# Interface substitutions in a minibinder against GTP cyclohydrolase I

The starting design is a 66-residue minibinder that lays two helices and their connecting loop against a mostly helical surface of GTP cyclohydrolase I from a marine metagenome. All structures and binding changes are computed, and none is confirmed by experiment.

Target sequence: MIIEKNISIRSHCEHHMAPIIGFAHVAYIPSKKVVGLSKLARVVEAFSKRLQTQERLTMQIAKTIMDVLQPRGVAVTIDAIHHCMTNRGIKKERATTITNYFLGAFKEDLSFQNRYLRYINKD

Starting design: QWSAEVADALFDLAMVLPLEHVTERIQEVRRRGMSARRIRELVRRLREAKAKGEDPDEAFDRFMRQ

Modelled complex:
């Protein structure tokens, strides 16, 4: 599997326009095609700049990789802080929201998920 | 058939499409078997449309009618 971790993201919640700031981790299991790591990071960054939910962002990245590369599987994780800009102070490092989206081999086989999760949590 | 150049061009296209339409539009372009050159031309036209304040969905549809 090919893994790119710690891709910086900055997005906004579509409901409150509050910043969503954190990191994305992306993996795929190639079949015939690979893509340069810088291109993949730019795709993630471009998608993150749109107004959306974290769940939709996670899903859209995974589906786009699946459609373009047709890999055996895709895994995407976003780990981000949601800031509320109305009536409240911003707490940058108190809690994060983690969303995962798995397609193909990562969805069907827990051994691929476990290897992926081990890699993205590695120091 | 997919080549590395076609895949790269499709990622460029994904980055300029409205997020709610990315999956649908990428699948349409794949289904037509568009070359990397033609996909990059589409990307250029969508970037131009955005710079002019034009609706990217209309620009996409107009290009695909050619």
């Amino acid at each position: 599997m090919i893994i790119e971790k710690n891709i910086s993201i900055r997005s906004h919640c579509e409901h409150h326009m509050a910043p969503i700031i954190g990191f994305a981790h992306v993996a795929y299991i190639p079949s015939k095609k690979v893509v340069g790591l810088s291109k993949l990071a730019r795709v993630v960054e471009a998608f993150s700049k749109r107004l959306q939910t974290q769940e939709r962002l996670t899903m859209q990245i995974a589906k786009t990789i699946m459609d373009v590369l047709q890999p055996r599987g895709v895994a995407v994780t976003i780990d981000a802080i949601h800031h509320c800009m109305t009536n409240r102070g911003i707490k940058k490092e108190r809690a994060t929201t983690i969303t995962n989206y798995f397609l193909g081999a990562f969805k069907e086989d827990l051994s691929f998920q476990n290897r992926y999760l081990r890699y993205i949590n590695k120091d | 058939q997919w080549s590395a150049e076609v895949a790269d061009a499709l990622f460029d296209l994904a980055m300029v499409l409205p997020l709610e339409h990315v999956t649908e539009r990428i699948q349409e372009v794949r289904r037509r078997g568009m070359s990397a050159r033609r996909i990059r031309e589409l990307v250029r036209r969508l970037r131009e449309a955005k710079a002019k304040g034009e609706d990217p969905d209309e620009a996409f549809d107009r290009f695909m009618r050619q």

On binder helix 1, F11 sits among target V35, V43, I65, V68 and L69, flanked by binder L10 and M15, while D8 and D12 form salt bridges with target K39. The loop lies against target F47 and R50, and helix 2 reaches target D67 and Q70. Each variant is compared with the reference, the best design up to that point. Residues belong to the binder unless marked as the target's.

## I26R and R30L

With I26R and R30L in helix 2, predicted affinity decreases sharply. In the reference, I26 grazes target D67 and V68, and R30 hydrogen-bonds to the backbone of target D67. The variant cannot be placed reliably, so its contacts offer no explanation, and it is discarded.

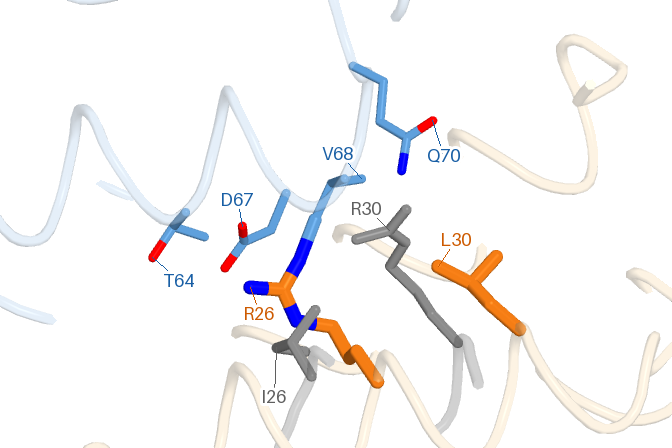
I26R and R30L near target T64, D67, V68 and Q70, with old side chains in gray, new ones in orange and target residues in blue. Here and below, any dashes link polar atoms that lie close in one sampled model; only those that persist from model to model count as bonds in the text.

## T23K

The T23K variant is predicted to bind more weakly and is dropped. On helix 2, threonine lightly touches target Q60, K63 and D67, whereas lysine only brushes the aspartate and forms no salt bridge. Q27 loses its hydrogen bond and packing with target D67, and A14 leaves target F47. The longer side chain may disturb its neighbours.

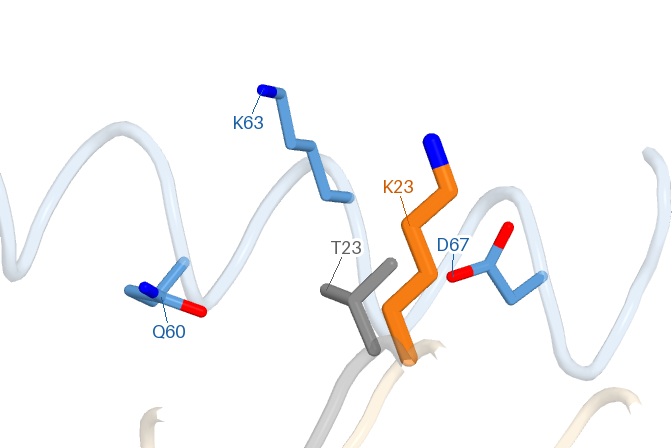
T23K beside target Q60, K63 and D67.

## F11Y

F11Y makes the design far less likely to bind, by the model. Phenylalanine occupies the hydrophobic centre of the site, and the tyrosine variant has no dependable pose. The added hydroxyl is plausibly costly to bury among nonpolar side chains. F11 stays.

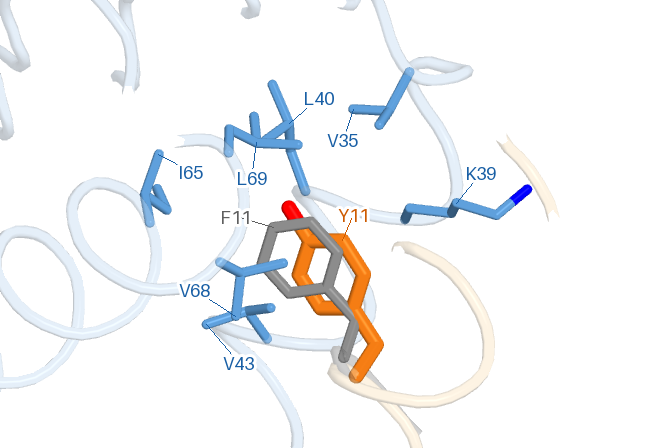
F11Y among target V35, K39, V43, I65, V68 and L69.

## T23S and Q27H

Predicted affinity increases with T23S and Q27H. S23 makes a hydrogen bond to target D67 that threonine lacks, while H27 gives up the glutamine's contacts with that residue and A14 stops packing against target F47. Serine may present its hydroxyl to the carboxylate more easily, although neither substitution is tested alone. Both enter the reference.

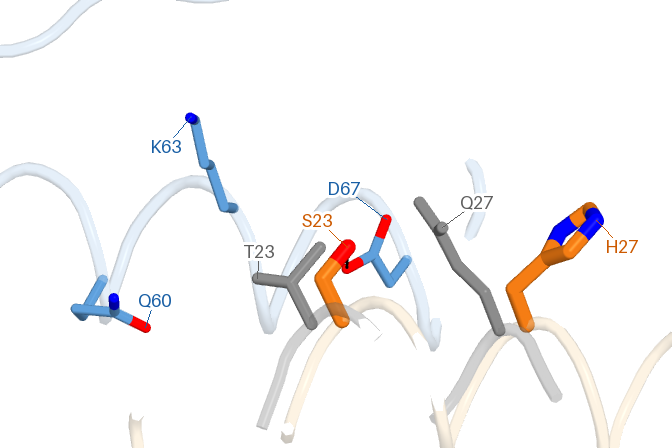
T23S and Q27H with target Q60, K63 and D67.

## W2L

W2L leaves predicted affinity essentially unchanged. Near the N-terminus, tryptophan rests against target K33 and V68, while leucine finds no lasting partner. Elsewhere, I26 gains packing with target V68 and H27 with target D67. The large ring appears dispensable, but the reference stands.

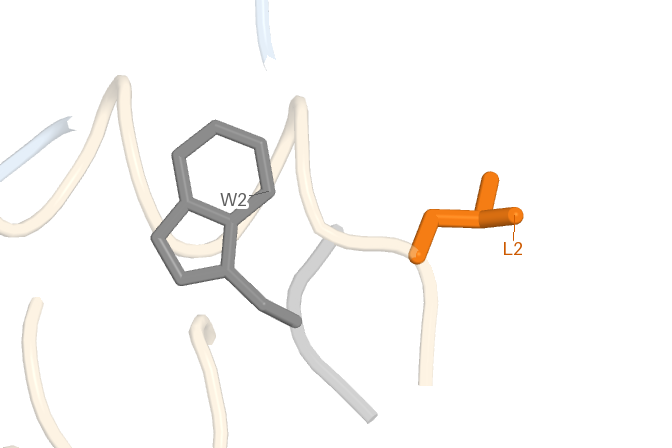
W2L, with the old binder laid onto the new pose and no target residue near enough to draw.

## L17Y

The L17Y variant underperforms in silico and is not kept. The backbone of loop residue L17 hydrogen-bonds to target R50, whereas tyrosine retains only a glancing contact. The bulkier side chain may shift the loop and so break a bond made by the main chain.

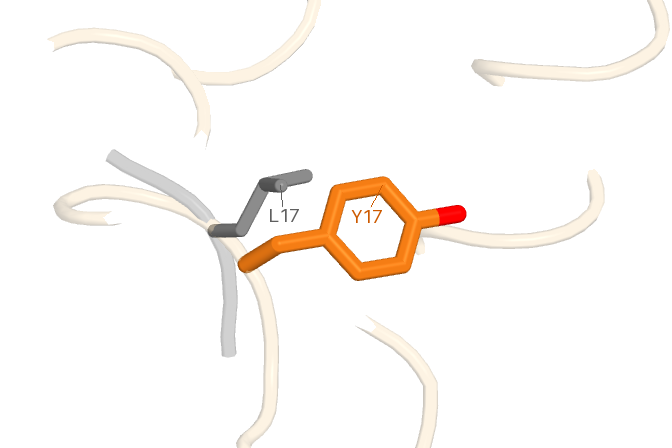
L17Y, with no target residue close enough to be shown.

## L19M

With L19M, the design is about as likely to bind, by the model. Methionine preserves this loop position's packing against target F47 and R50 and also reaches target Q60. Either flexible hydrophobic side chain seems adequate, and L19 is retained.

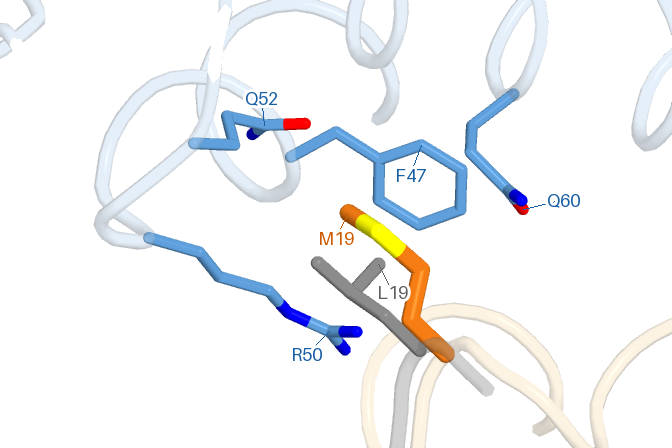
L19M against target F47, R50, Q52 and Q60.

## Q1W and M15W

Predicted affinity is much lower with Q1W and M15W, and neither is kept. The terminal Q1 has no persistent contact, but M15 in helix 1 lies against target V43 and A46, with its backbone bonded to target R50. Tryptophan could be too large there, though the variant yields no trustworthy pose and the two effects cannot be separated.

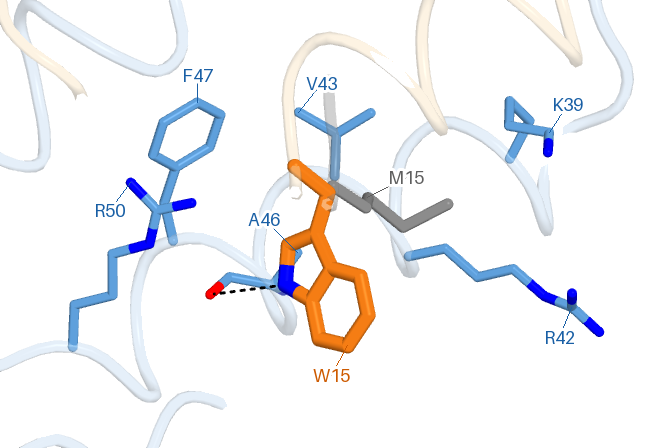
M15W near target R42, V43, A46, F47 and R50.

## W2P and V22I

The variant carrying W2P and V22I is predicted to bind more tightly. P2 only skims target K33, giving up the tryptophan's packing. On helix 2, valine scarcely reaches target T64, whereas isoleucine packs against target F47. I26 also settles on target V68, and H27 on target D67. Better seating of helix 2 may explain the gain, and the pair is carried forward together.

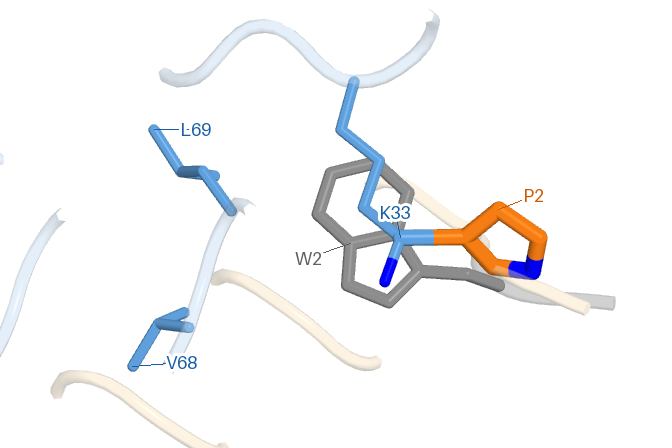
W2P near target K33, V68 and L69.

## L19M and H27Q

Combining L19M with H27Q has little effect on predicted affinity. M19 extends the loop's packing from target R50 to target Q52 and Q60, while Q27 loses the hydrogen bond and packing that histidine now makes with target D67. The effects may cancel or may both be small, and the reference is unchanged.

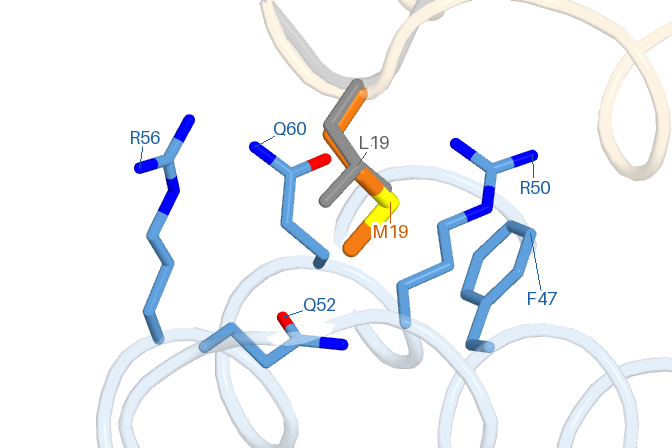
L19M with target F47, R50, Q52, R56 and Q60.

## L10A and I22L

L10A with I22L performs on a par with the reference in silico and is not adopted. A10 still meets target V68, and L22 still meets target F47, suggesting some freedom in side-chain shape. Q1 gains hydrogen bonds to target S31 and the backbone of target L69, and P2 packs against the latter residue, but I26 leaves target V68.

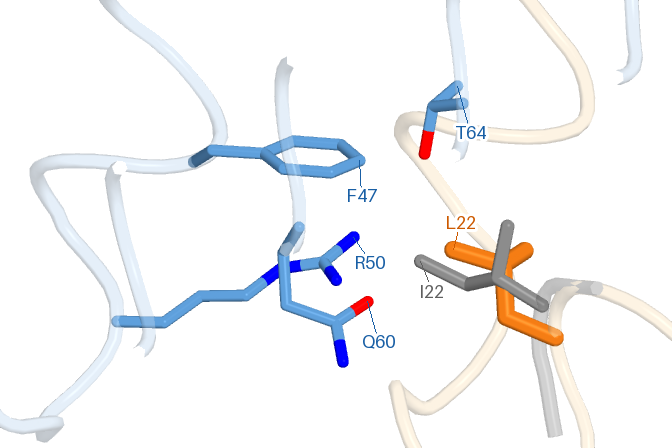
I22L beside target F47, R50, Q60 and T64.

## P2L and L10M

Predicted affinity stays about level after P2L and L10M, so neither is retained. L2 loses proline's faint contact with target K33, and M10 takes over leucine's packing on target V68. L19 gains contact with target F47 and R30 bonds to the backbone of target D67, without evident benefit.

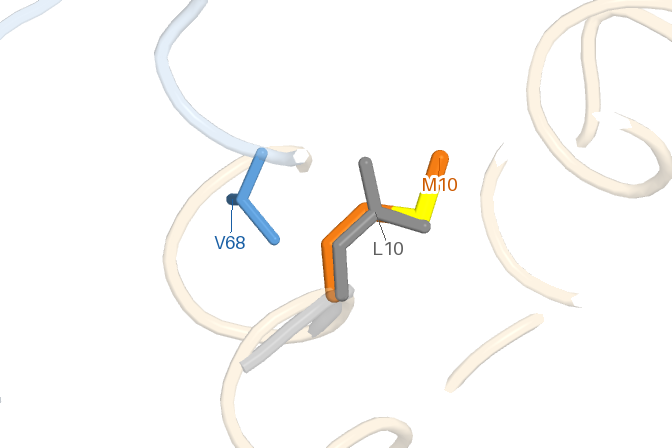
L10M next to target V68.

## A7I

A7I outperforms the reference in silico and is carried forward. On helix 1, alanine is only just in reach of target V68 and L69, while isoleucine packs against target K33 and L69. F11 loses its own contact with target L69. The larger side chain probably fills spare room at the edge of the hydrophobic patch, where the lysine's aliphatic stem also offers a packing surface.

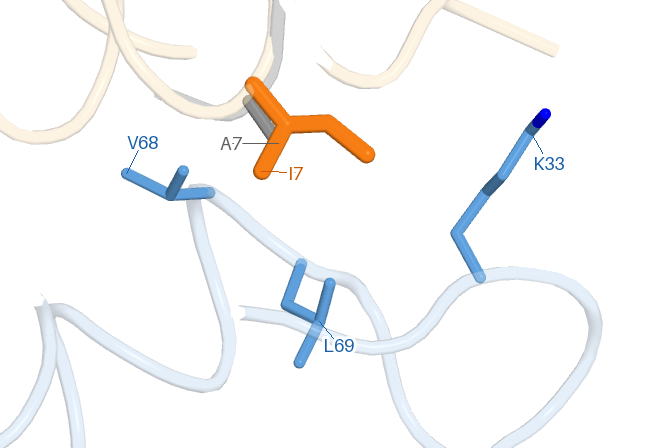
A7I with target K33, V68 and L69.

## D8Y and L10Y

With D8Y and L10Y in helix 1, the design is predicted to bind much more weakly. Y8 trades the salt bridge to target K39 for packing on target V35 and K39 and a hydrogen bond to the backbone of target G36. Y10 keeps contact with target V68, though I26 loses it. The missing charge pair or the added bulk could be responsible, and both substitutions are dropped.

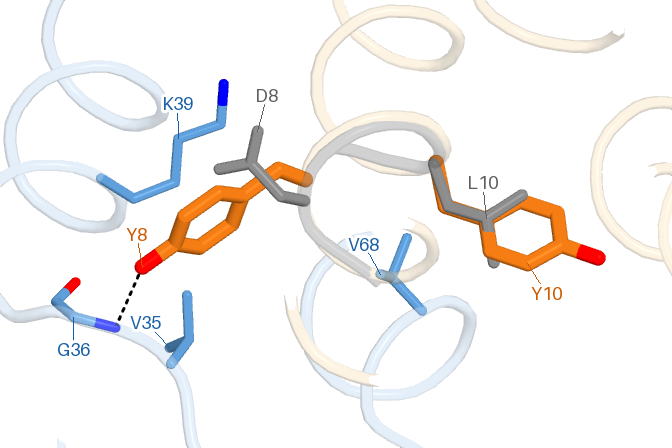
D8Y and L10Y near target V35, G36, K39 and V68.

## I7V and P18A

Predicted affinity decreases with I7V and P18A, and the reference stands. Valine lacks isoleucine's packing and only grazes target V68 and L69, while F11 regains target L69. Loop position 18 brushes target R50 either way. The result fits a need for reach at position 7, but losing proline's rigidity may also matter.

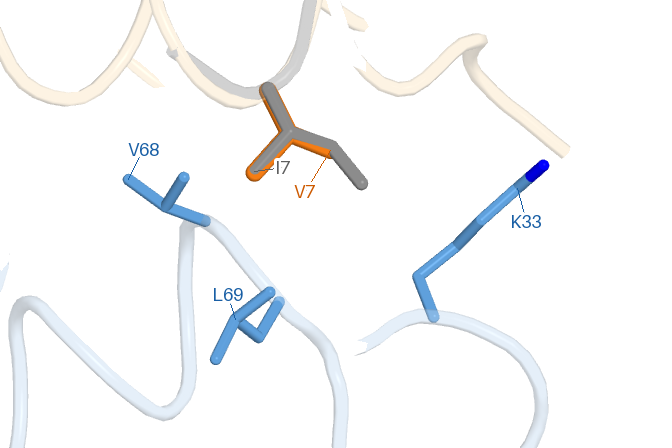
I7V beside target K33, V68 and L69.

## H27R and R30Y

H27R and R30Y together make the design less likely to bind, by the model. R27 replaces a hydrogen bond to target D67 with a salt bridge. Y30 keeps the bond to the backbone of target V68 and packs there, but loses arginine's hydrogen bond and packing with target Q70. That loss may outweigh the new charge pair, and the variant is set aside.

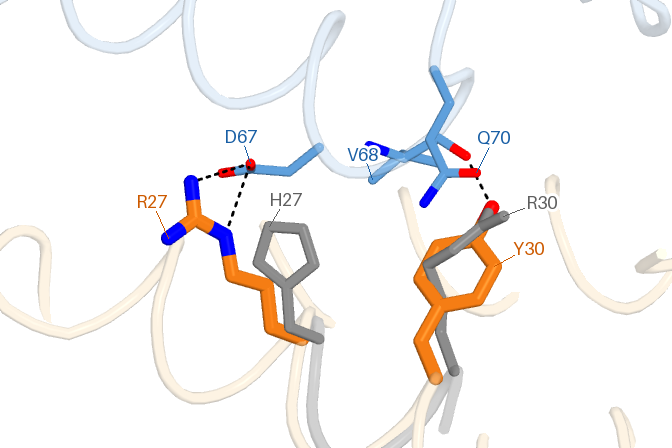
H27R and R30Y with target D67, V68 and Q70.

## I7L and S23D

The I7L and S23D variant underperforms by a wide margin in silico and is discarded. L7 maintains packing on target K33 and L69 and adds target V68. D23 replaces serine's hydrogen bond with a carboxylate close to that of target D67. Charge repulsion is the likelier cause, although it is not isolated.

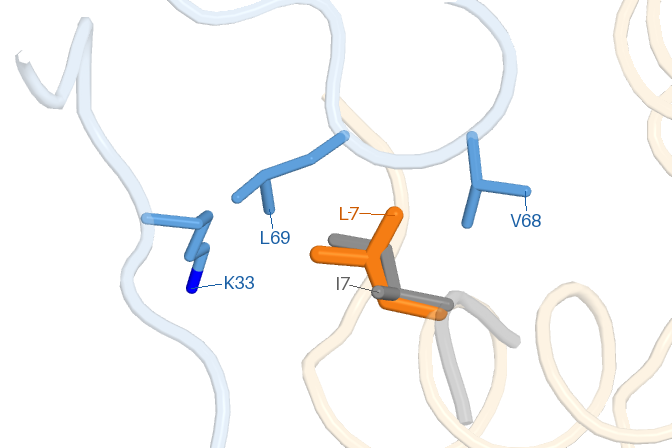
I7L against target K33, V68 and L69.

## F11Y in the updated reference

When F11Y is made in the current reference, predicted affinity is again far lower. This time a pose is available, in which tyrosine keeps contact with target K39, V43, I65 and V68 but loses target V35. Its hydroxyl gains no hydrogen bond to the target, consistent with a penalty for burying an unpaired polar group. F11 remains.

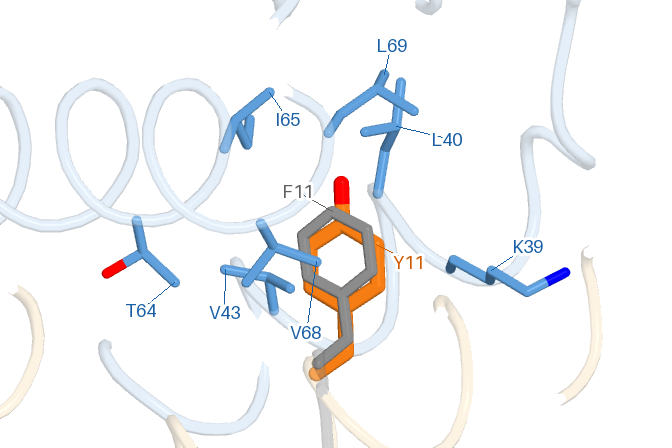
F11Y among target K39, V43, T64, I65, V68 and L69.

## D8E and A14L

D8E with A14L produces a large decrease in predicted affinity, and neither is kept. In the reference, D8 pairs with target K39, and A14 on helix 1 lightly touches target F47, R50, T64 and V68. Leucine may overfill that space, or glutamate may misplace the charge. Without a reliable pose, the cause stays open.

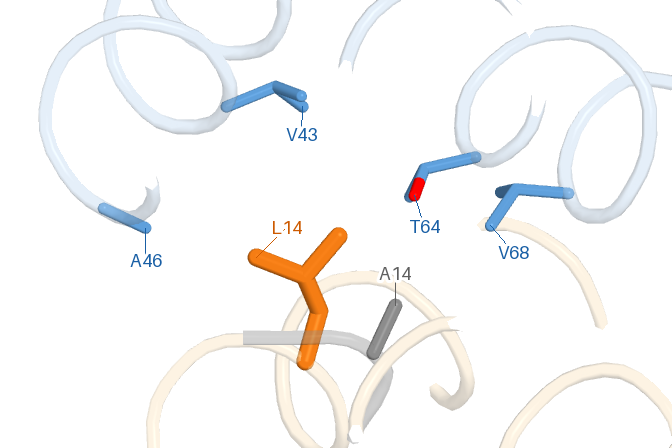
A14L near target V43, A46, T64 and V68.

## The resulting design: W2P, A7I, V22I, T23S and Q27H

The best design overall carries these five substitutions. Its interface is modelled with confidence, and it is predicted to bind far more tightly than the starting design.

Final design: QPSAEVIDALFDLAMVLPLEHISERIHEVRRRGMSARRIRELVRRLREAKAKGEDPDEAFDRFMRQ

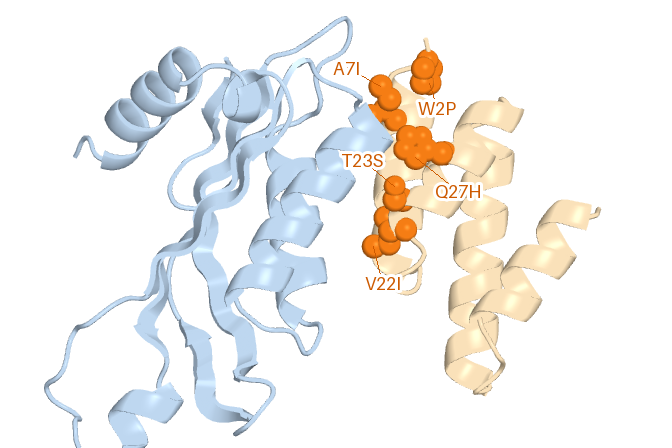
The final complex, with the target in pale blue, the binder in pale orange and side chains that differ from the start as orange spheres.

## What the target wants from a binder

The predictions favor a hydrophobic centre built on phenylalanine at position 11, against target V35, V43, I65 and V68. Around it, they favor isoleucine at 7 for target K33 and L69, and isoleucine or leucine at 22 for target F47, with M15 and I26 left in place. Position 19 accepts leucine or methionine, position 10 appears to accept alanine, leucine or methionine, and position 2 needs no large ring.

At the polar rim, the favored design pairs D8 and D12 with target K39 and holds the backbone of L17 against target R50. It offers target D67 hydrogen bonds from S23 and H27, while R30 engages target Q70 and the backbone of target V68.

The clearest thing to avoid is tyrosine at 11, followed by tyrosine at 17 and lysine at 23. With less certainty, because they appear only in paired substitutions, the predictions also disfavor a negative charge at 23, a shorter side chain at 7, added bulk at 14 or 15, and replacement of D8 or R30.